# Minibinder mutants against hydroxysteroid dehydrogenase-like protein 2

The target sequence comes from hydroxysteroid dehydrogenase-like protein 2 of Bacteroidota: MNVREFLMDLPSKISPEAIEGKESLFHFLISGEEGGNFTARIKDGKAEVIEGLEDEPKCVIKTSDSVFSKILSGKQNPQMAVFTGKLKISNLSEMMKFAKVLGLM

The starting design is a 65-residue minibinder with three helices: MTLEEQIEEARRLILQMIANGDPLGEIFLRTFESHIEAARDDEAKAIFVEIAVNAVALDRRQRAQ

This is the structural model for those sequences.
């Protein structure tokens, strides 16, 4: 699964009900040829994803394109990825609120 | 259990990985201690402790196979 395509298409797949009344901002720092830097913004029942890093994030998610792809396809357990240093999450509380929506569950 | 007791139990489980010769034990310990030290509040610590216990259990299951 292509990580860039997944993240850029995320707003079209998120139901407004899943994020109603919620507000957050994430930075994704994805290394590798199929990676990139992305900002995911959730506000007013809408999600936006842009390429690049904007604003002040509540949570930064750092990993490689290969690890993230494996997590999205169910081939890598994200909790094991954290403990083996393959997935770094700066704010676990914030990440857990949006984990399913972001494809990390 | 109190949060402090939960942290100590999770640490004990990771130390047991090392004592048992589990090659992931050292990185688990470093990761655990750094995240507990860096955690901003008790909620963050509690979430990470739960993740740690789950990760140890998953590693134990994989080694038994």
């Amino acid at each position: 699964m292509n990580v860039r395509e997944f993240l850029m298409d995320l707003p079209s797949k998120i139901s407004p009900e899943a994020i109603e009344g919620k507000e957050s901002l994430f930075h994704f720092l994805i290394s590798g040829e199929e990676g990139g830097n992305f900002t995911a913004r959730i506000k007013d029942g809408k999600a936006e994803v842009i390429e690049g890093l904007e604003d002040e994030p509540k949570c930064v998610i750092k990993t490689s394109d290969s690890v993230f792809s494996k997590i999205l396809s169910g081939k890598q357990n994200p909790q094991m990825a954290v403990f083996t240093g393959k997935l770094k999450i700066s704010n676990l509380s914030e990440m857990m609120k949006f984990a399913k929506v972001l494809g990390l569950m | 259990m109190t949060l402090e007791e939960q942290i100590e139990e999770a640490r004990r489980l990771i130390l047991q990985m090392i004592a048992n010769g589990d090659p992931l034990g050292e990185i688990f310990l470093r990761t655990f201690e750094s995240h507990i030290e860096a955690a901003r509040d008790d909620e963050a610590k509690a979430i990470f402790v739960e993740i740690a216990v789950n990760a140890v259990a998953l590693d134990r299951r994989q080694r038994a196979q």

The site spans target residues 77 to 96. A helical stretch presents hydrophobic Met80, Val82 and Phe83, and a loop leads on to Leu92 and Ser93 in another helix. The starting binder meets this surface with its second and third helices.

All structures and binding outcomes described here come from computation, with nothing measured experimentally. Each mutant is made from, and compared with, the reference: the best design so far, initially the starting one. Residues belong to the binder unless marked as the target's.

## Arg40→Leu

Arg40 sits in a loop and grazes target Ser90 and Asn91. With leucine there, predicted affinity is about the same. The new side chain finds no lasting contact, which suggests that the arginine contributes little at this edge.

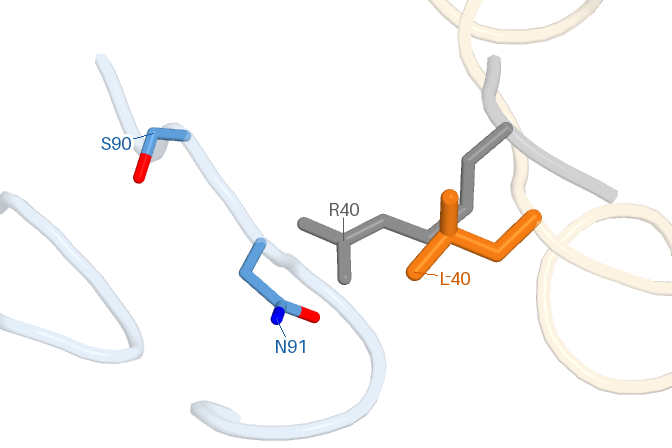
Arg40→Leu beside target Ser90 and Asn91, with the old side chain gray, the new one orange and target residues blue. Dashes in these pictures mark polar contacts in a single prediction; some don't hold up in repeat predictions, and the text doesn't count them.

## Asp59→Phe

Asp59, on helix 3, only brushes target Met80. The phenylalanine mutant ranks worse and has no reliable modelled placement on the target. An aromatic ring beside methionine is chemically reasonable, and the contacts do not explain the loss.

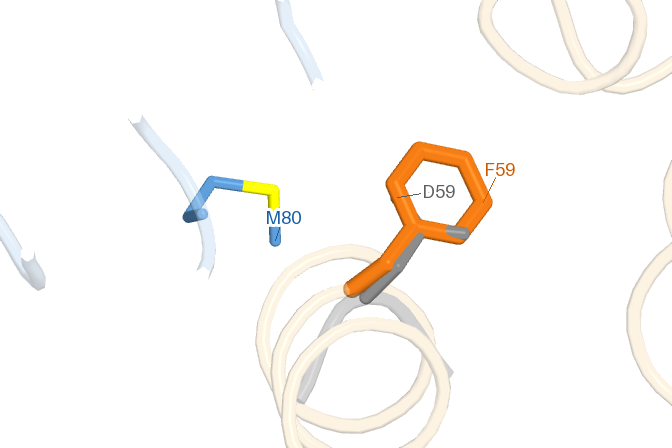
Asp59→Phe near target Met80.

## Ile27→Leu

Ile27, on helix 2, rests against target Thr84. Swapping it for leucine leaves the prediction essentially level. Leucine meets the same threonine, so the branching of the side chain appears to matter little.

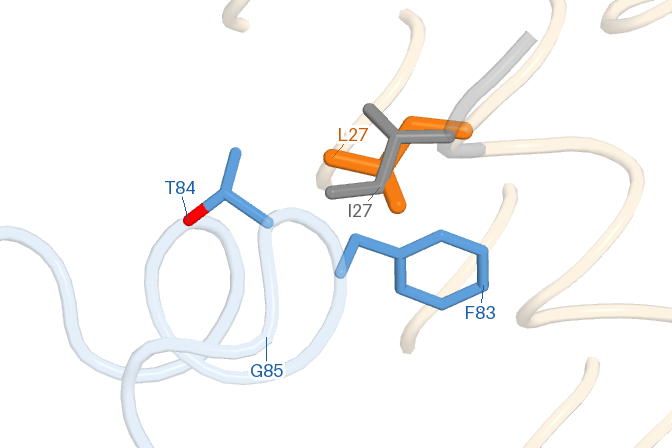
Ile27→Leu with target Phe83, Thr84 and Gly85.

## Phe32→Tyr + Leu58→Met

Phe32, on helix 2, contacts target Phe83, while Leu58, on helix 3, lies against target Asn77 and Met80. The double mutant ranks about even with the reference. Both replacements keep those partners, plausibly because one remains aromatic and the other hydrophobic.

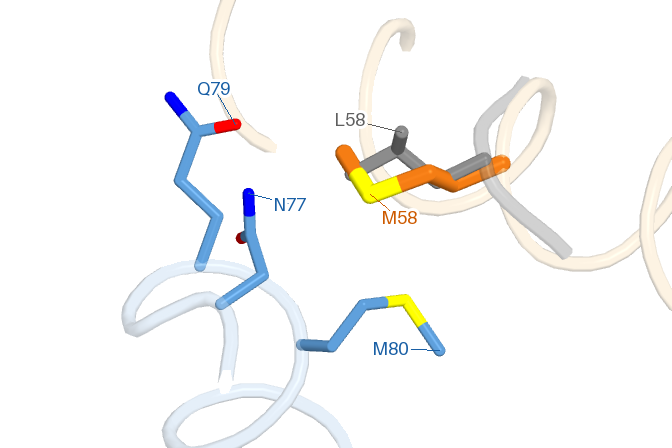
Leu58→Met with target Asn77, Gln79 and Met80.

## Phe32→Ala

This mutation trims Phe32, whose ring touches target Phe83, to a methyl group. Predicted affinity is far lower, and the complex has no dependable arrangement. Since tyrosine is tolerated, this reference probably needs a ring here, whether for contact or to support its own helices.

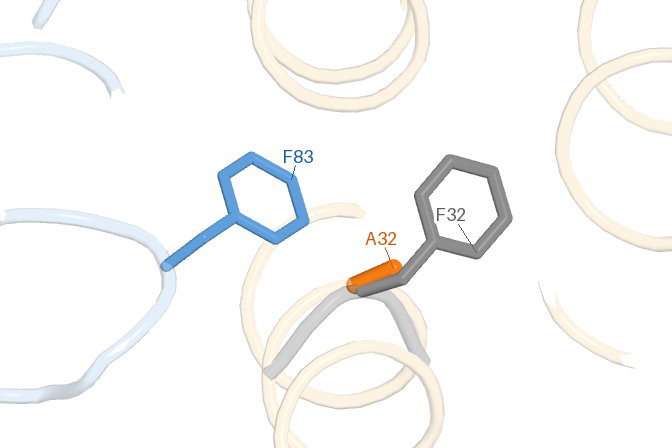
Phe32→Ala overlaid on the reference pose, beside target Phe83.

## Phe32→Leu + Ala52→Leu

Phe32 and Ala52 reach target Phe83 from helices 2 and 3, respectively. The calculation strongly disfavors the pair of leucines and cannot place the binder with confidence. Losing the ring, crowding position 52, or both could be responsible.

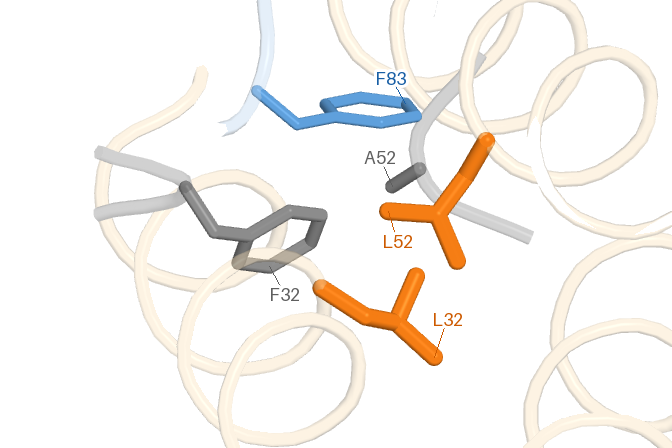
Phe32→Leu + Ala52→Leu around target Phe83.

## Ile14→Phe + Thr31→Phe

Ile14, on helix 1, just reaches target Phe83, and Thr31, on helix 2, sits against it. This mutant is a poorer predicted binder, with an uncertain position on the target. The added rings may overfill the space, though their effects cannot be separated.

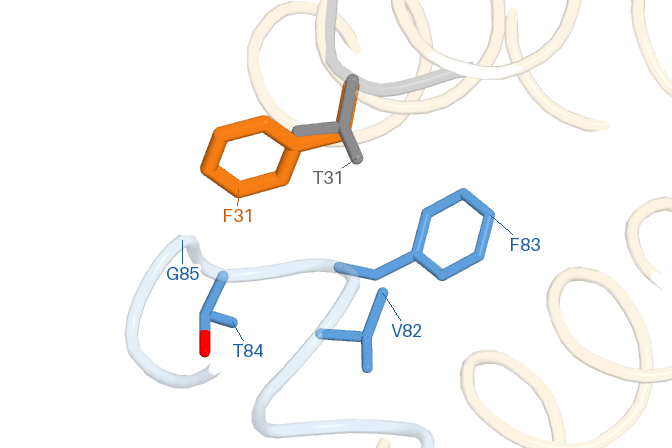
Thr31→Phe overlaid on the reference pose, with target Val82, Phe83, Thr84 and Gly85.

## Ile51→Met + Ala52→Ile

On helix 3, Ile51 contacts target Gln79, Phe83 and Leu92, and Ala52 touches the same phenylalanine. The mutant comes out behind in the prediction. No clear binding mode emerges. Bulk at position 52 is again a suspect, but the methionine may also contribute.

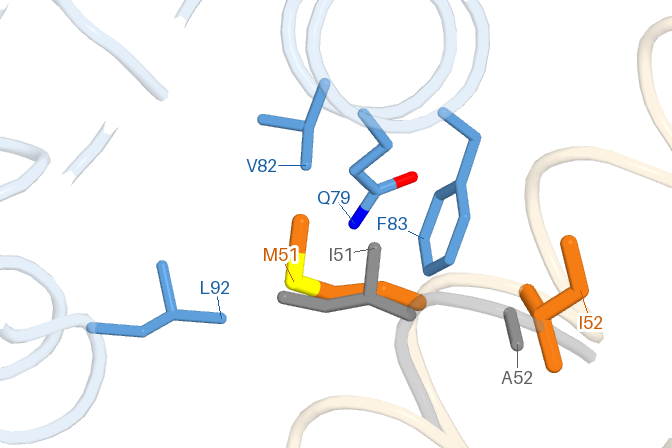
Ile51→Met + Ala52→Ile with target Gln79, Val82, Phe83 and Leu92.

## Ala55→Tyr

Ala55, on helix 3, lies against target Phe83. With tyrosine in its place, the design ranks far worse and loses its well-defined pose. The likely cause is a large ring occupying room that the target needs for a close approach.

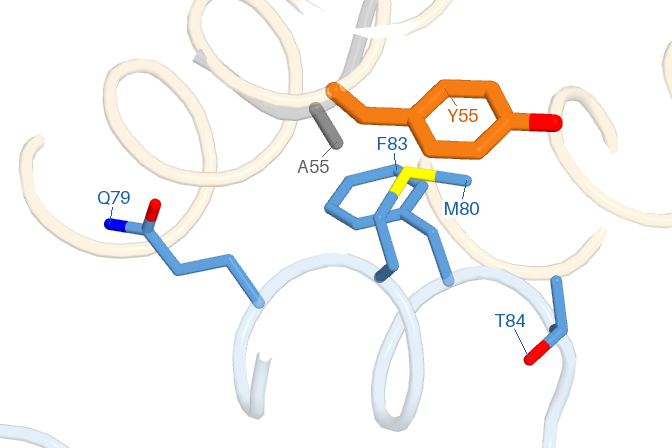
Ala55→Tyr overlaid on the reference pose, with target Gln79, Met80, Phe83 and Thr84.

## Phe28→Ser

Phe28, on helix 2, presses against target Met80 and Phe83. With serine, predicted affinity is much higher, and this mutant becomes the reference.

Ser28 still touches target Phe83, which now also packs against Ile14 and Met17 of helix 1 and leaves Phe32 and Phe48. Phe48 picks up target Val82, while Ile27 loses target Thr84. Removing the bulky side chain seems to open a pocket, letting the target's ring settle deeper between the binder's helices.

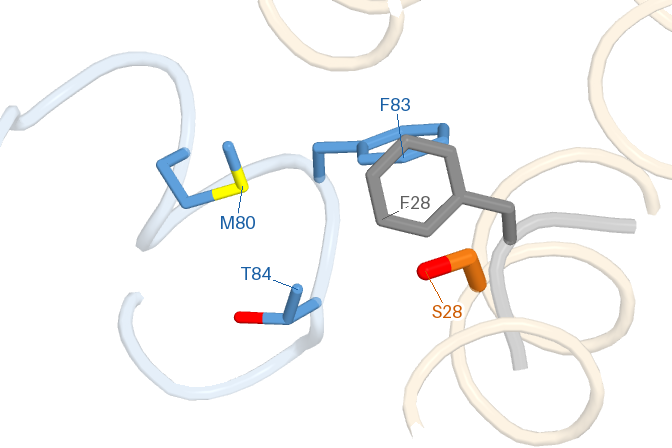
Phe28→Ser with target Met80, Phe83 and Thr84.

## His35→Tyr + Val56→Ala

His35, on helix 2, skims target Ile89 and Leu92, while Val56, on helix 3, contacts target Phe83. The pair is strongly favored by the calculation, and both mutations join the reference.

Tyr35 lies against target Val82 and Leu92 and hydrogen-bonds to the backbone of target Ile89. Ala56 keeps the contact with target Phe83. Tyrosine's longer reach may anchor the target loop, and alanine may ease the pocket, but neither is tested alone.

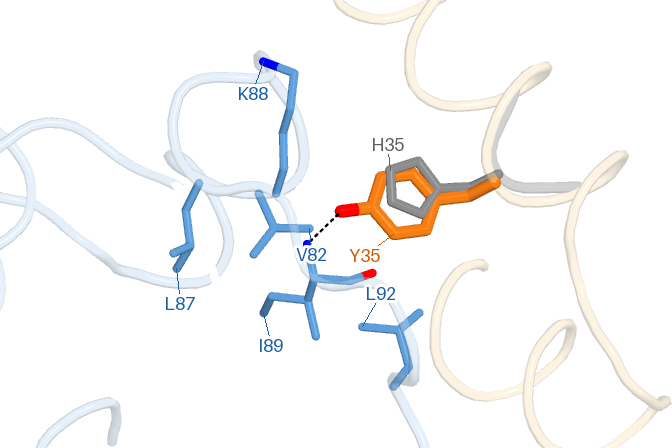
His35→Tyr with target Val82, Leu87, Lys88, Ile89 and Leu92.

## Leu58→Ser

Leu58 covers target Asn77 and Met80 at one end of the site. Serine makes a much poorer predicted binder. It holds no steady contact, although Asp59 now meets target Met80. Together with the earlier tolerance of methionine, this suggests that position 58 needs a sizeable hydrophobic side chain.

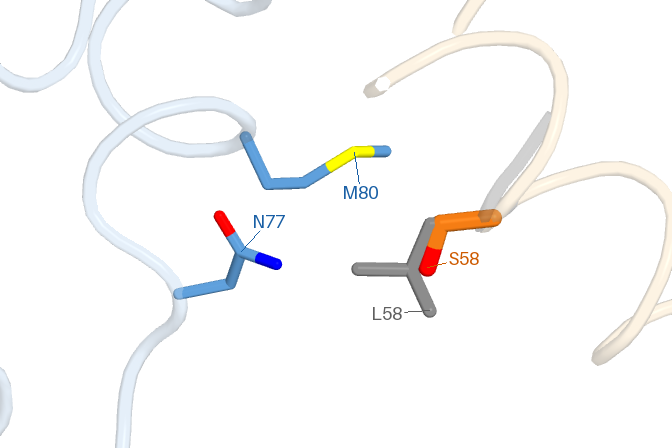
Leu58→Ser beside target Asn77 and Met80.

## Tyr35→Gln + Glu43→Leu

Tyr35 engages target Val82, Leu92 and the Ile89 backbone, whereas Glu43, on helix 3, hardly reaches target Ser93. This mutant falls far behind in the prediction. Leu43 now rests on that serine, but Gln35 has no stable partner on the target. Losing tyrosine's packing and hydrogen bond is a plausible cause, though the leucine's share is unknown.

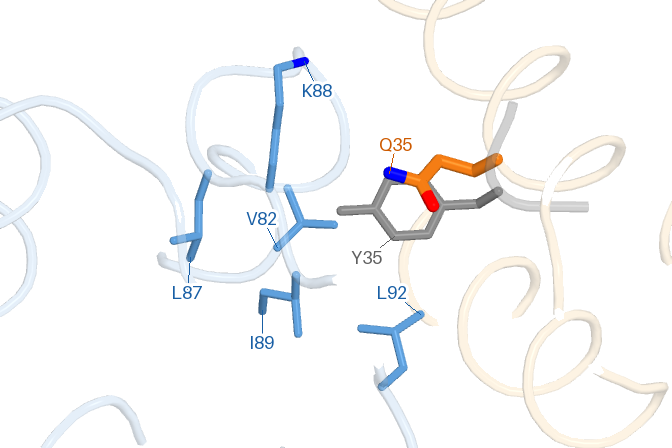
Tyr35→Gln with target Val82, Leu87, Lys88, Ile89 and Leu92.

## Ile14→Asn + Ile51→Phe

In this reference, Ile14 lines the pocket for target Phe83, and Ile51 contacts target Gln79 and Val82. The mutant ranks far worse, with no trustworthy model of the complex. A polar amide in the pocket could be costly, as could a bulky ring at position 51.

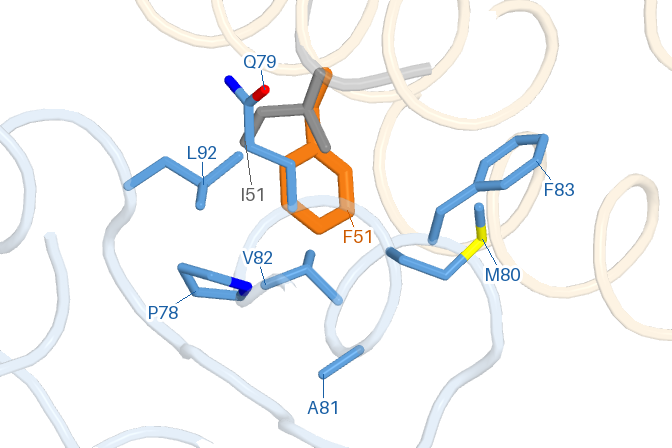
Ile51→Phe overlaid on the reference pose, with target residues including Gln79, Val82, Phe83 and Leu92.

## Phe48→Met

Phe48, on helix 3, touches target Val82 and Leu92. Methionine gives a better predicted binder and is carried forward into the reference. Of those partners, Met48 keeps only target Leu92. The contacts alone do not explain the gain, though a flexible chain may fit more comfortably than a rigid ring.

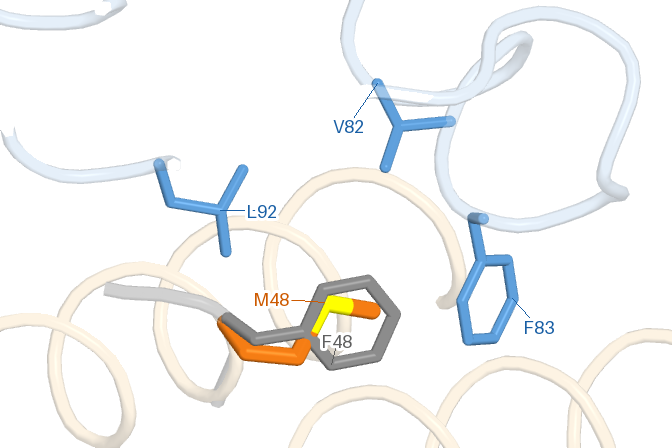
Phe48→Met with target Val82, Phe83 and Leu92.

## Ala52→Lys + Ala55→Trp

Both alanines border target Phe83, and Ala55 also meets target Met80. Predicted affinity is much lower for this mutant, whose placement is unresolved. Crowding is the likely reason, consistent with the earlier mutants that enlarge either position, and burying lysine's charge could add to the cost.

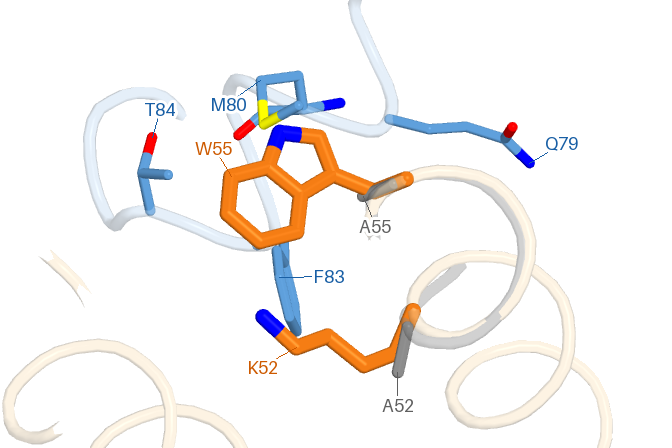
Ala52→Lys + Ala55→Trp overlaid on the reference pose, with target Gln79, Met80, Phe83 and Thr84.

## Ala44→Ser

Ala44, early in helix 3, makes glancing contact with target Leu92 and Ser93. The serine mutant ranks about the same, so the reference keeps alanine.

Ser44 hydrogen-bonds to the backbone and side chain of target Ser93, which also gains a hydrogen bond from Asp41 and packing from Glu43. Tyr35 adds a bond to the backbone of target Leu87. These polar contacts may do little more than replace bonds to water.

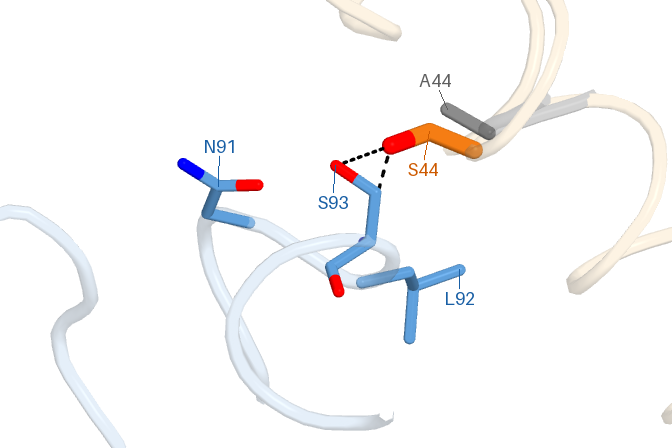
Ala44→Ser with target Asn91, Leu92 and Ser93.

## Ser28→Asp + Met48→Leu

Ser28 adjoins target Phe83, and Met48 leans on target Leu92. The calculation heavily disfavors this pair and yields no convincing pose. A negative charge beside the buried ring is a likely liability, although leucine's branched shape may also fit poorly.

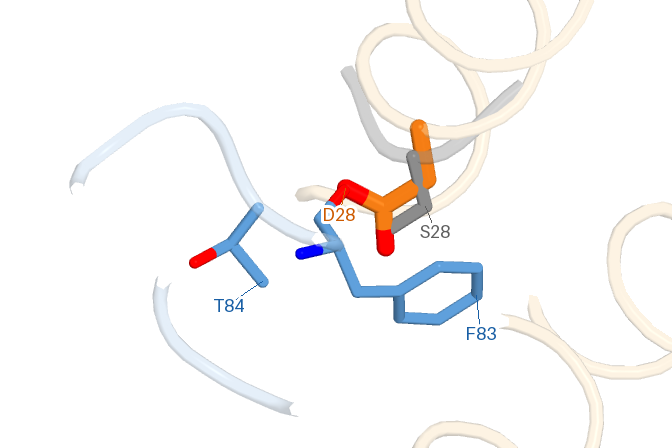
Ser28→Asp overlaid on the reference pose, beside target Phe83 and Thr84.

## Phe28→Ser + His35→Tyr + Phe48→Met + Val56→Ala

The best design overall carries these four mutations. It ranks far better than the start, and its interface is predicted with confidence.

Its sequence is: MTLEEQIEEARRLILQMIANGDPLGEISLRTFESYIEAARDDEAKAIMVEIAVNAAALDRRQRAQ

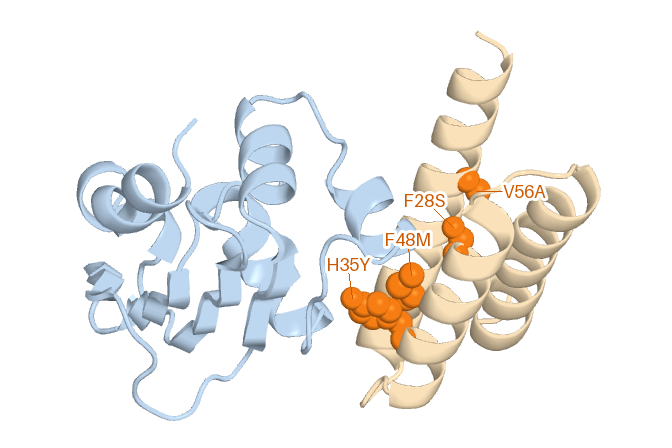
The final complex, with the target pale blue, the binder pale orange and side chains that differ from the start as orange spheres.

## What this target wants from a binder

Above all, the predictions favor a roomy pocket for target Phe83. Hydrophobic Ile14 and Met17 line it from helix 1, with small, uncharged residues around them: Ser28, Thr31, Ala52, Ala55 and Ala56.

Beside the pocket, the favored design uses Tyr35 to combine packing on target Val82 and Leu92 with a hydrogen bond to the target's Ile89 backbone. Methionine is preferred to phenylalanine at position 48, and Ile47 covers target Leu92, Ser93 and Met96. Ile51 and Asn54 hold target Gln79, while position 58 suits leucine or a similar hydrophobic chain against target Asn77 and Met80.

The predictions argue against bulk at positions 28 and 55 and against a small polar residue at 58. Paired mutations also caution, less directly, against enlarging position 52, putting charge in the pocket or giving up Tyr35. Extra hydrogen bonds at the rim bring no clear predicted gain, so the priority is to leave room for the target's ring and keep the hydrophobic packing around it.